Designing a minibinder against YycF

The target is the bacterial transcriptional regulatory protein YycF, possibly a single domain of it.

Target sequence: MSDKSSARTILVVDDDPDVVEQLTLSLAAKGYKVVAAGSQAEAEETLLGLQPDLAIFDLMMENMDSGFVLCHTVKKLYPGTPVILLTAVTAQTGVAFATQTAEARSWIKADTVLDKPARPEQIAAEVARLLRTPVAGDAHAHA

Starting binder sequence: SLEEARKALERKVEELRREVERAIKDRGKSIEESIRYLQEVYLRYQRELAETLKREGLDDYQTGRFLFRFMVHYGLLMQEFERERQ

All structures, and the effect of every edit, are inferred from computer predictions rather than measured.

Round 1. F68D+Y74F+L76A is predicted to be deleterious, and the starting design remains the parent sequence. Before the edits, binder Phe68 lies among target residues including Leu59, Phe68, Leu85, Trp107 and Ile108. Binder Tyr74 meets target Thr93 and Ala96, and binder Leu76 meets target Val89. The variant cannot be placed reliably on the target. Burying a charged aspartate among hydrophobic side chains is a likely cost, although the other edits may contribute.

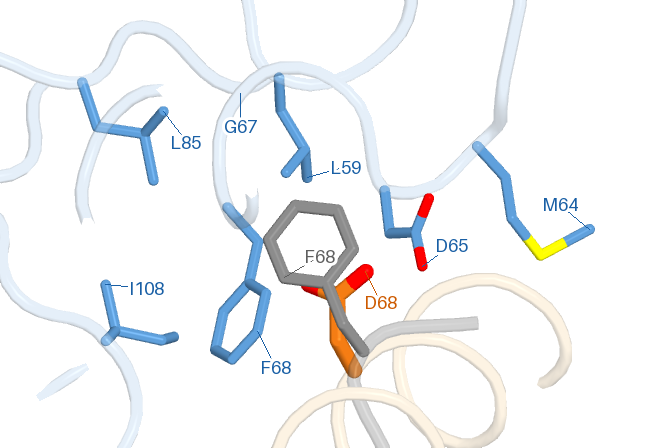
F68D near target Leu59, Phe68, Leu85 and Ile108, with the old side chain gray, the new one orange and target residues blue. Only one of the repeated predictions is pictured each time, with dashes for its possible hydrogen bonds; the text goes by what most predictions agree on, which may be fewer bonds.

Round 2. With Q79V, predicted affinity rises, and the variant becomes the parent sequence. Binder Gln79 hydrogen-bonds to the backbone of target Val89, whereas valine rests against target Thr90. The binder also shifts, so that Ile35, Gln39 and Tyr42 of its second helix leave target Gln92 and Ala96 for Thr93, Phe97 and Ala98. The gain may owe as much to this new seating as to the valine contact.

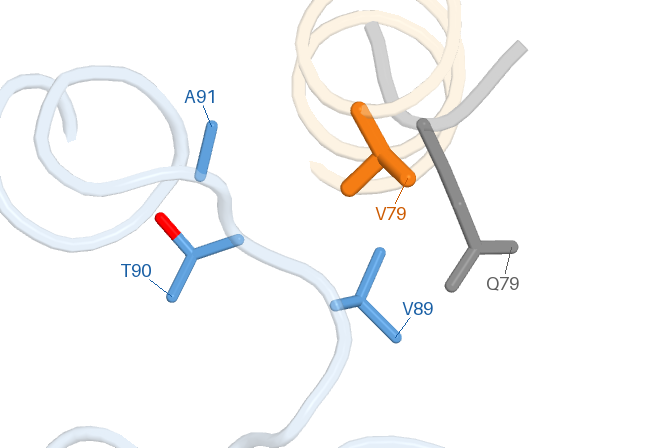
Q79V beside target Val89, Thr90 and Ala91.

Round 3. A50K+F68Y+V72I is computed to be favorable, and all three edits are carried forward. Binder Ala50 has no lasting partner, but lysine reaches target Glu103 to form a salt bridge. Binder Tyr68 keeps the ring's contacts with target Leu59, Asp65, Gly67, Phe68 and Trp107 and adds a hydrogen bond to the Leu59 backbone. Binder Ile72, like the smaller valine, sits against target Leu59, Met60 and Met64. Adding polar bonds while preserving hydrophobic packing plausibly helps, but no single edit can be credited.

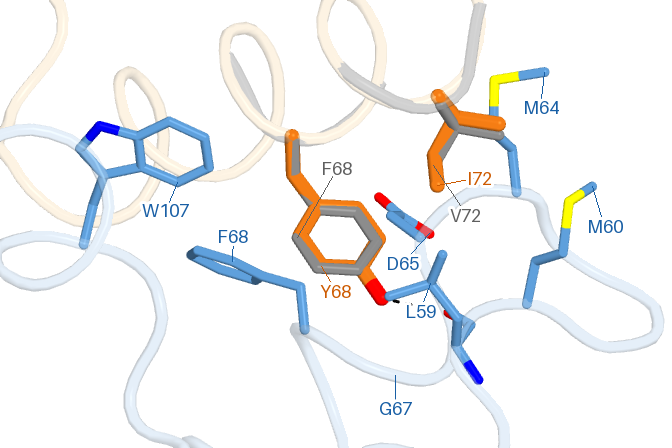
F68Y and V72I among target Leu59, Met60, Met64, Phe68 and Trp107.

Round 4. Y61L makes the modelled interaction much weaker and is discarded. Binder Tyr61 spans target Phe68 and His72, while leucine reaches only His72. Elsewhere, binder Ile35 and Gln39 lose target Thr93, and the hydrogen bond from binder Tyr68 moves from the backbone of target Leu59 to that of Met64. The broad aromatic ring appears both to cover its neighbors and to help align the rest of the interface.

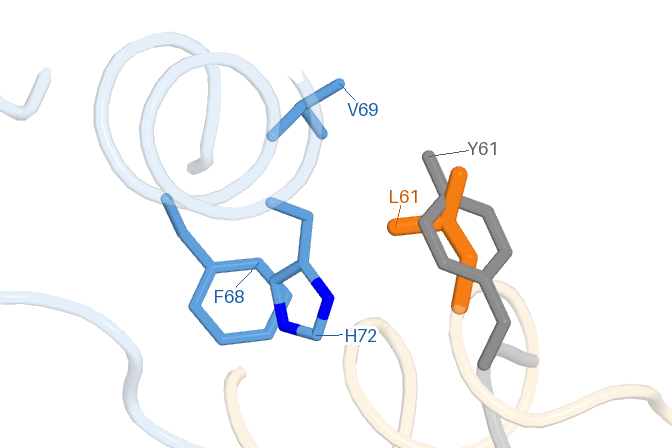
Y61L opposite target Phe68, Val69 and His72.

Round 5. Predicted affinity falls sharply with R65E, so the parent sequence stands. Binder Arg65 forms a salt bridge with target Asp65 and lies against target Phe68. With glutamate, no dependable binding arrangement emerges. The reversal replaces an attractive charge pair with neighboring acids, and their repulsion is the simplest explanation.

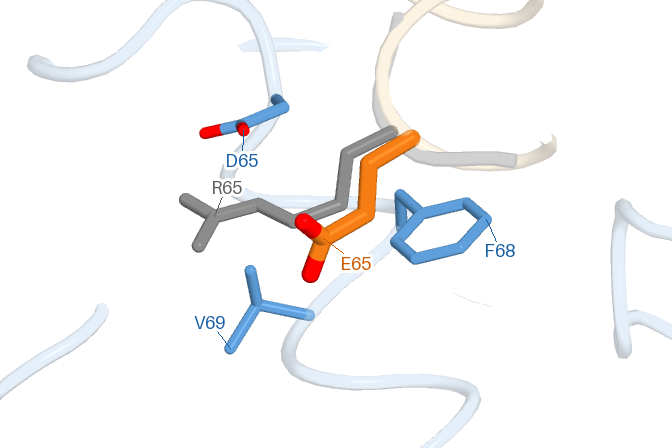
R65E, superimposed on the parent's pose, near target Asp65, Phe68 and Val69.

Round 6. The S34T+Q46I+V79Q variant is predicted to bind more tightly and becomes the parent sequence. Binder position 34 has no stable target contact with either side chain. Binder Gln46 only grazes target Glu103 and Trp107, whereas isoleucine settles against the tryptophan, a good match for a nonpolar side chain. The restored binder Gln79 gives up valine's contact with target Thr90, hydrogen-bonds to the Ala88 backbone and touches Val89. Glutamine may suit the shifted pose better than the original one, or the other edits may outweigh a cost of reversing round 2.

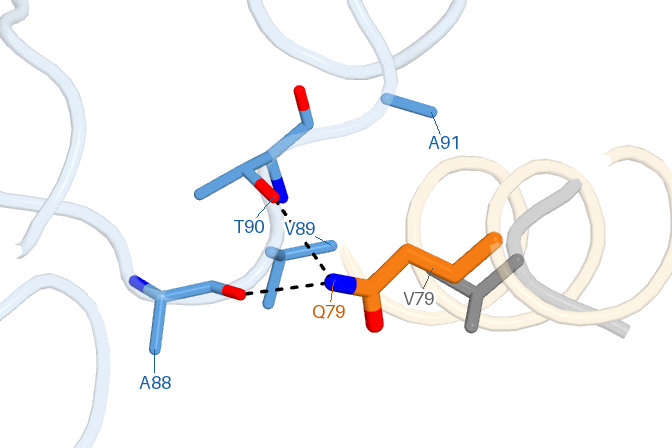
V79Q along target Ala88, Val89, Thr90 and Ala91.

Round 7. Y61R+L67I+Y68L is computed to be strongly unfavorable and is dropped. In the parent sequence, Tyr61 covers target Phe68 and His72, Leu67 leans on target Trp107, and Tyr68 fills the site between target Leu59, Phe68 and Trp107. The variant's position on the target is too uncertain to assign contacts. Removing both aromatic rings probably does much of the damage, consistent with round 4.

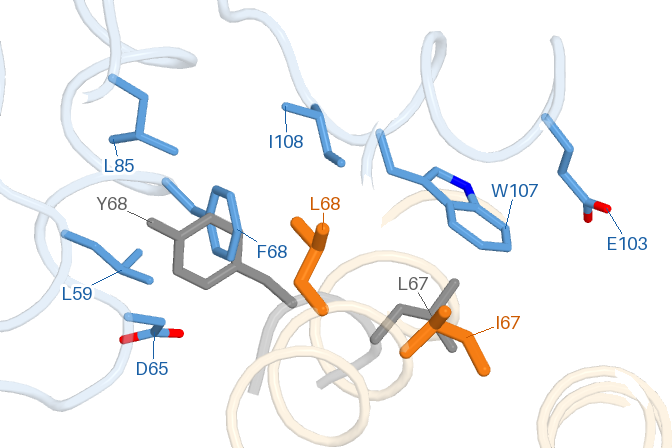
Y68L and L67I near target Leu59, Phe68, Trp107 and Ile108.

Round 8. The modelled interaction gets far weaker with I35Y+Y42P+R69Y, and none of these edits is kept. Binder Ile35 and Tyr42 touch target Thr93 and Ala98, respectively, but neither replacement finds a steady partner. Binder Tyr69 retains arginine's contacts with target Met64 and Asp65. The pose shifts, separating binder Gln39 from target Thr93 and Phe97, and binder Ile46 from target Trp107. Proline lacks the amide hydrogen needed within a helix, so distortion of the binder's second helix is a reasonable but unproven cause.

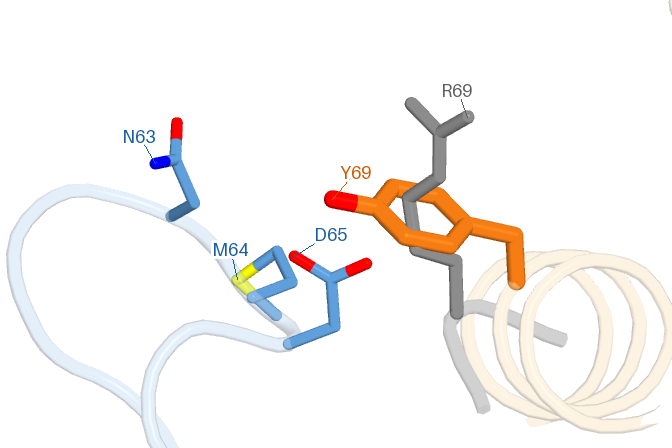
R69Y beside target Asn63, Met64 and Asp65.

Round 9. I35Q+I72W+L76D lowers predicted affinity, leaving the parent sequence unchanged. Binder Gln35 loses isoleucine's contact with target Thr93. Binder Trp72 keeps target Met60 and Met64 but leaves Leu59, extending toward Val89, Gln92 and Val95. Binder Asp76 gives up leucine's packing against target Val89 and merely brushes Gln92. The wider reach of tryptophan apparently fails to offset the lost hydrophobic contacts, or itself disturbs the fit.

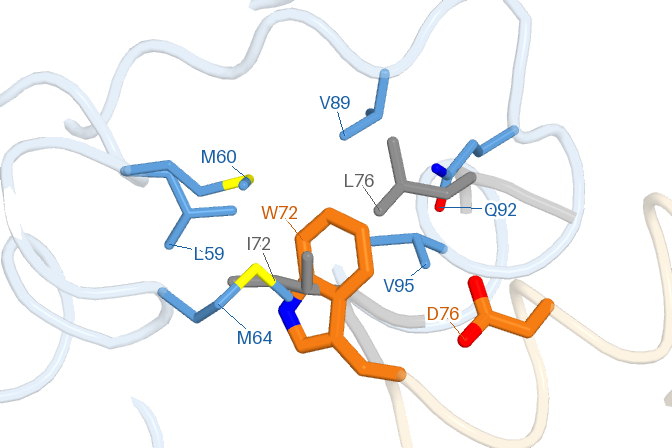
I72W and L76D with target Leu59, Met60, Met64, Val89, Gln92 and Val95.

Round 10. The G64T+L67F+Y68I variant is predicted to bind more weakly and is set aside. Binder Thr64 packs against target Phe68 and Trp107, which glycine scarcely reaches, and binder Phe67 keeps leucine's contact with target Trp107. Binder Ile68 still meets those aromatic residues, but loses target Leu59, Asp65 and Gly67, along with the backbone hydrogen bond. A short, branched side chain seems unable to fill the space that tyrosine occupies.

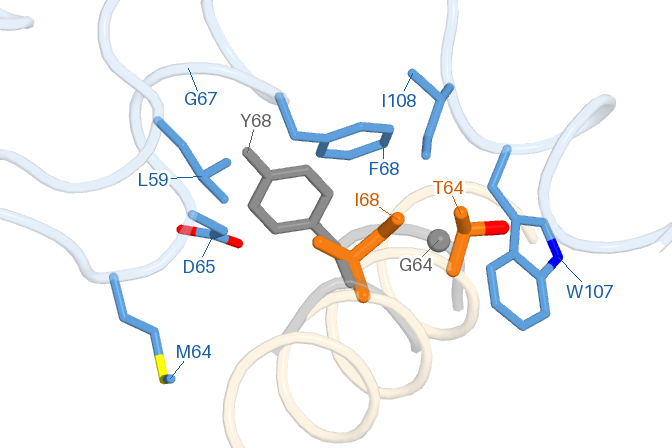
Y68I and G64T near target Leu59, Asp65, Gly67, Phe68 and Trp107.

Round 11. I35V+G64Y+R69Q is predicted to be highly deleterious and is not retained. Binder Val35 still touches target Thr93, binder Gln69 still touches target Met64 and Asp65, and binder Tyr64 meets target Phe68 and Trp107 more fully than glycine does. These contacts do not explain the loss. Crowding by a large ring at a former glycine is one possibility.

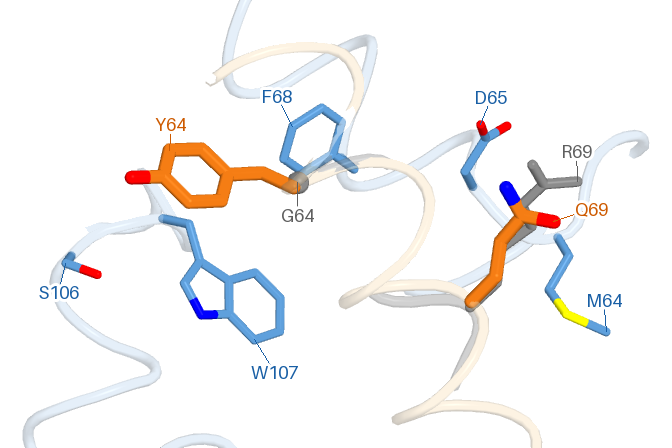
R69Q and G64Y facing target Met64, Asp65, Phe68 and Trp107.

Round 12. I72V+Y74F+Q79E is predicted to be roughly neutral, so the parent sequence stays. Binder Val72 keeps target Leu59 and Met64 but loses Met60. Binder Tyr74 hydrogen-bonds to the backbone of target Thr93 and touches Gly94, Phe97 and Ala98, while phenylalanine retains only Gly94. Binder Glu79 loses glutamine's hold on target Ala88 and Val89. With so little net effect, these contacts appear individually modest.

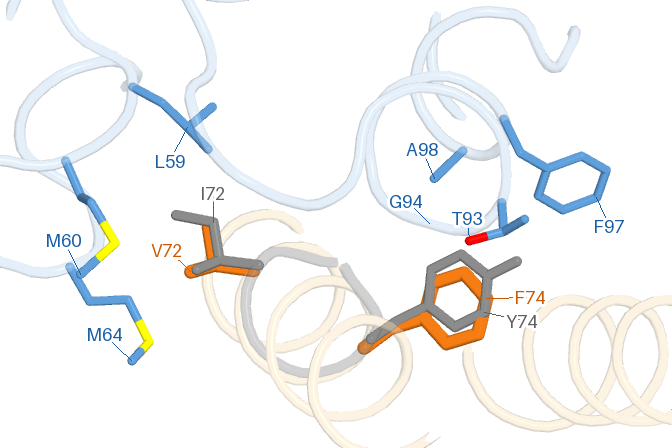
Y74F and I72V with target Leu59, Met60, Met64, Thr93, Gly94 and Phe97.

Round 13. Predicted affinity hardly changes with Q39R+K50N+Y74F, and the edits are not adopted. Binder Arg39 preserves glutamine's hydrogen bond to the target Thr93 backbone and its contact with Phe97. Binder Phe74 again keeps only target Gly94. In this parent sequence Lys50 only skims target Ser106, and asparagine only skims target Glu103, suggesting that the salt bridge of round 3 is not a fixed feature.

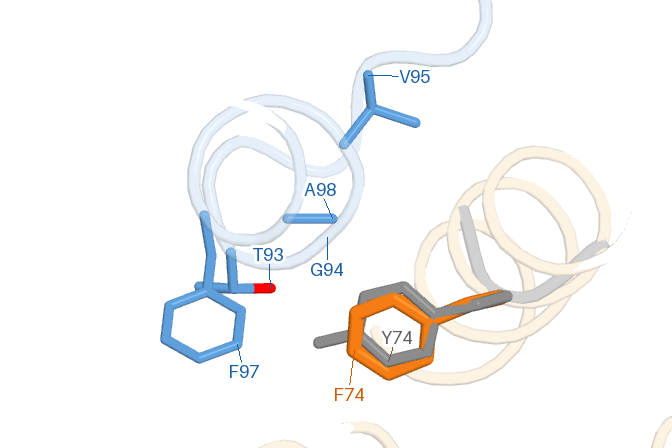
Y74F beside target Thr93, Gly94, Phe97 and Ala98.

Round 14. M71Y is computed to be unfavorable, and methionine is retained. Binder Met71 fits among target Ala98, Thr99, Trp107 and Ile108. Tyrosine gains target Leu59 and Val95 but loses Ile108, while binder Tyr74 parts from target Ala98. Flexible methionine probably follows this largely nonpolar surface better than a rigid ring with a polar tip.

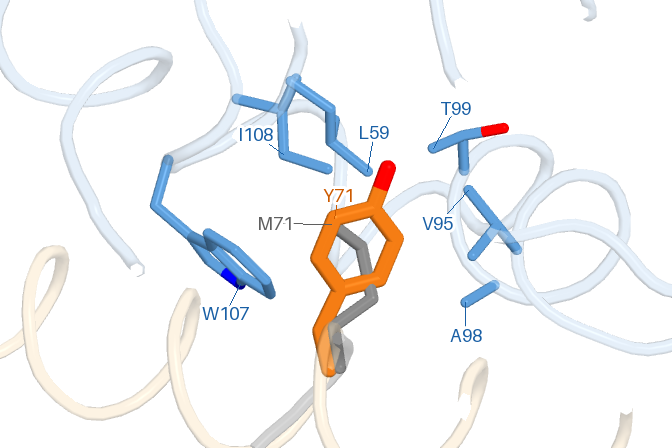
M71Y among target Leu59, Val95, Ala98, Thr99, Trp107 and Ile108.

Round 15. With I72N+Y74F+Q79E, the modelled interaction is about as strong as before, and the parent sequence is kept. Binder Asn72 maintains isoleucine's contacts with target Leu59, Met60 and Met64 and adds a hydrogen bond to the Met64 backbone, which may offset the cost of burying its amide. Binder Phe74 touches only target Gly94, and binder Glu79 hydrogen-bonds to target Thr90 in place of Ala88. Since this variant differs from that of round 12 only at binder position 72, asparagine and valine appear comparably acceptable there.

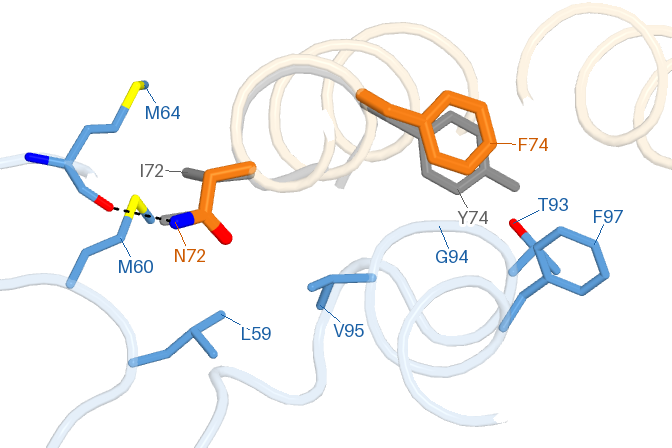
Y74F and I72N near target Leu59, Met60, Met64, Thr93 and Gly94.

Round 16. Predicted affinity falls with Y68F+M78F+E82R, and the variant is rejected. Binder Phe68 keeps tyrosine's packing but cannot hydrogen-bond to target Leu59. Binder Phe78 adds target Thr93 to methionine's contact with Gly94. Binder Glu82 touches target Ala91 and hydrogen-bonds to Thr93, whereas arginine hardly reaches either. Binder Gln39 and Tyr74 also lose their bonds to the target Thr93 backbone. The combined loss of hydrogen bonds is a plausible cause.

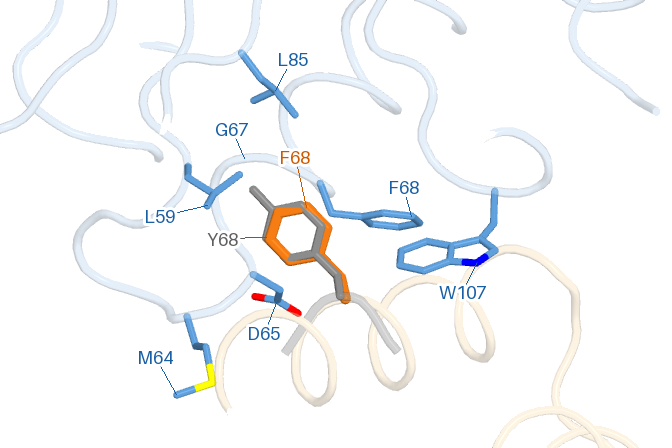
Y68F surrounded by target Leu59, Asp65, Gly67, Phe68 and Trp107.

The best design overall comes from round 6 and differs from the start by S34T+Q46I+A50K+F68Y+V72I. It is predicted to bind far more tightly than the starting design, with a confidently modelled interface.

Final binder sequence: SLEEARKALERKVEELRREVERAIKDRGKSIEETIRYLQEVYLRYIRELKETLKREGLDDYQTGRFLYRFMIHYGLLMQEFERERQ

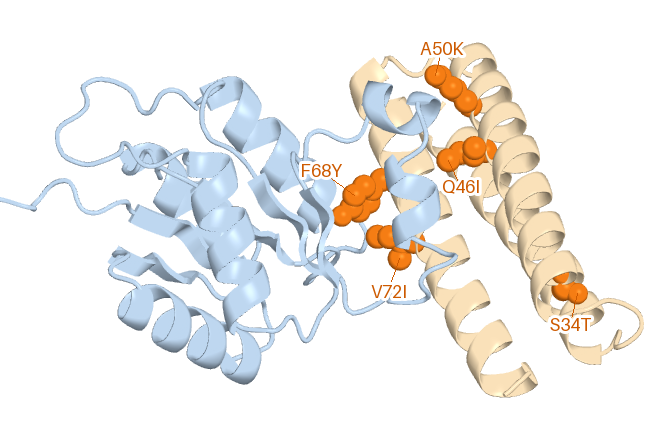
The final complex, with the target pale blue, the binder pale orange and side chains that differ from the start as orange spheres.

The predictions favor a binder whose third helix lays aromatic and flexible hydrophobic side chains across target Leu59, Phe68 and Trp107. On the binder, this means tyrosine at 68 for packing and a backbone hydrogen bond, tyrosine at 61 to span target Phe68 and His72, methionine at 71, and arginine at 65 opposite target Asp65. Single edits support the last three choices directly, while the evidence at 68 comes from combined edits.

Around this core, the favored binder places Ile46 and Leu67 against target Trp107, Leu76 against target Val89, and the hydrogen-bonding Gln39 and Glu82 at target Thr93. Binder position 72 accepts isoleucine, valine or asparagine in the combinations tried, and positions 39, 50, 74 and 79 also allow some variation. The predictions disfavor an acid at binder position 65, leucine at 61 and tyrosine at 71. With less certainty, because the edits come in groups, they also argue against nonaromatic residues at 68, aspartate at 76, arginine at 82, large rings at 64 or 72, and proline within the second helix.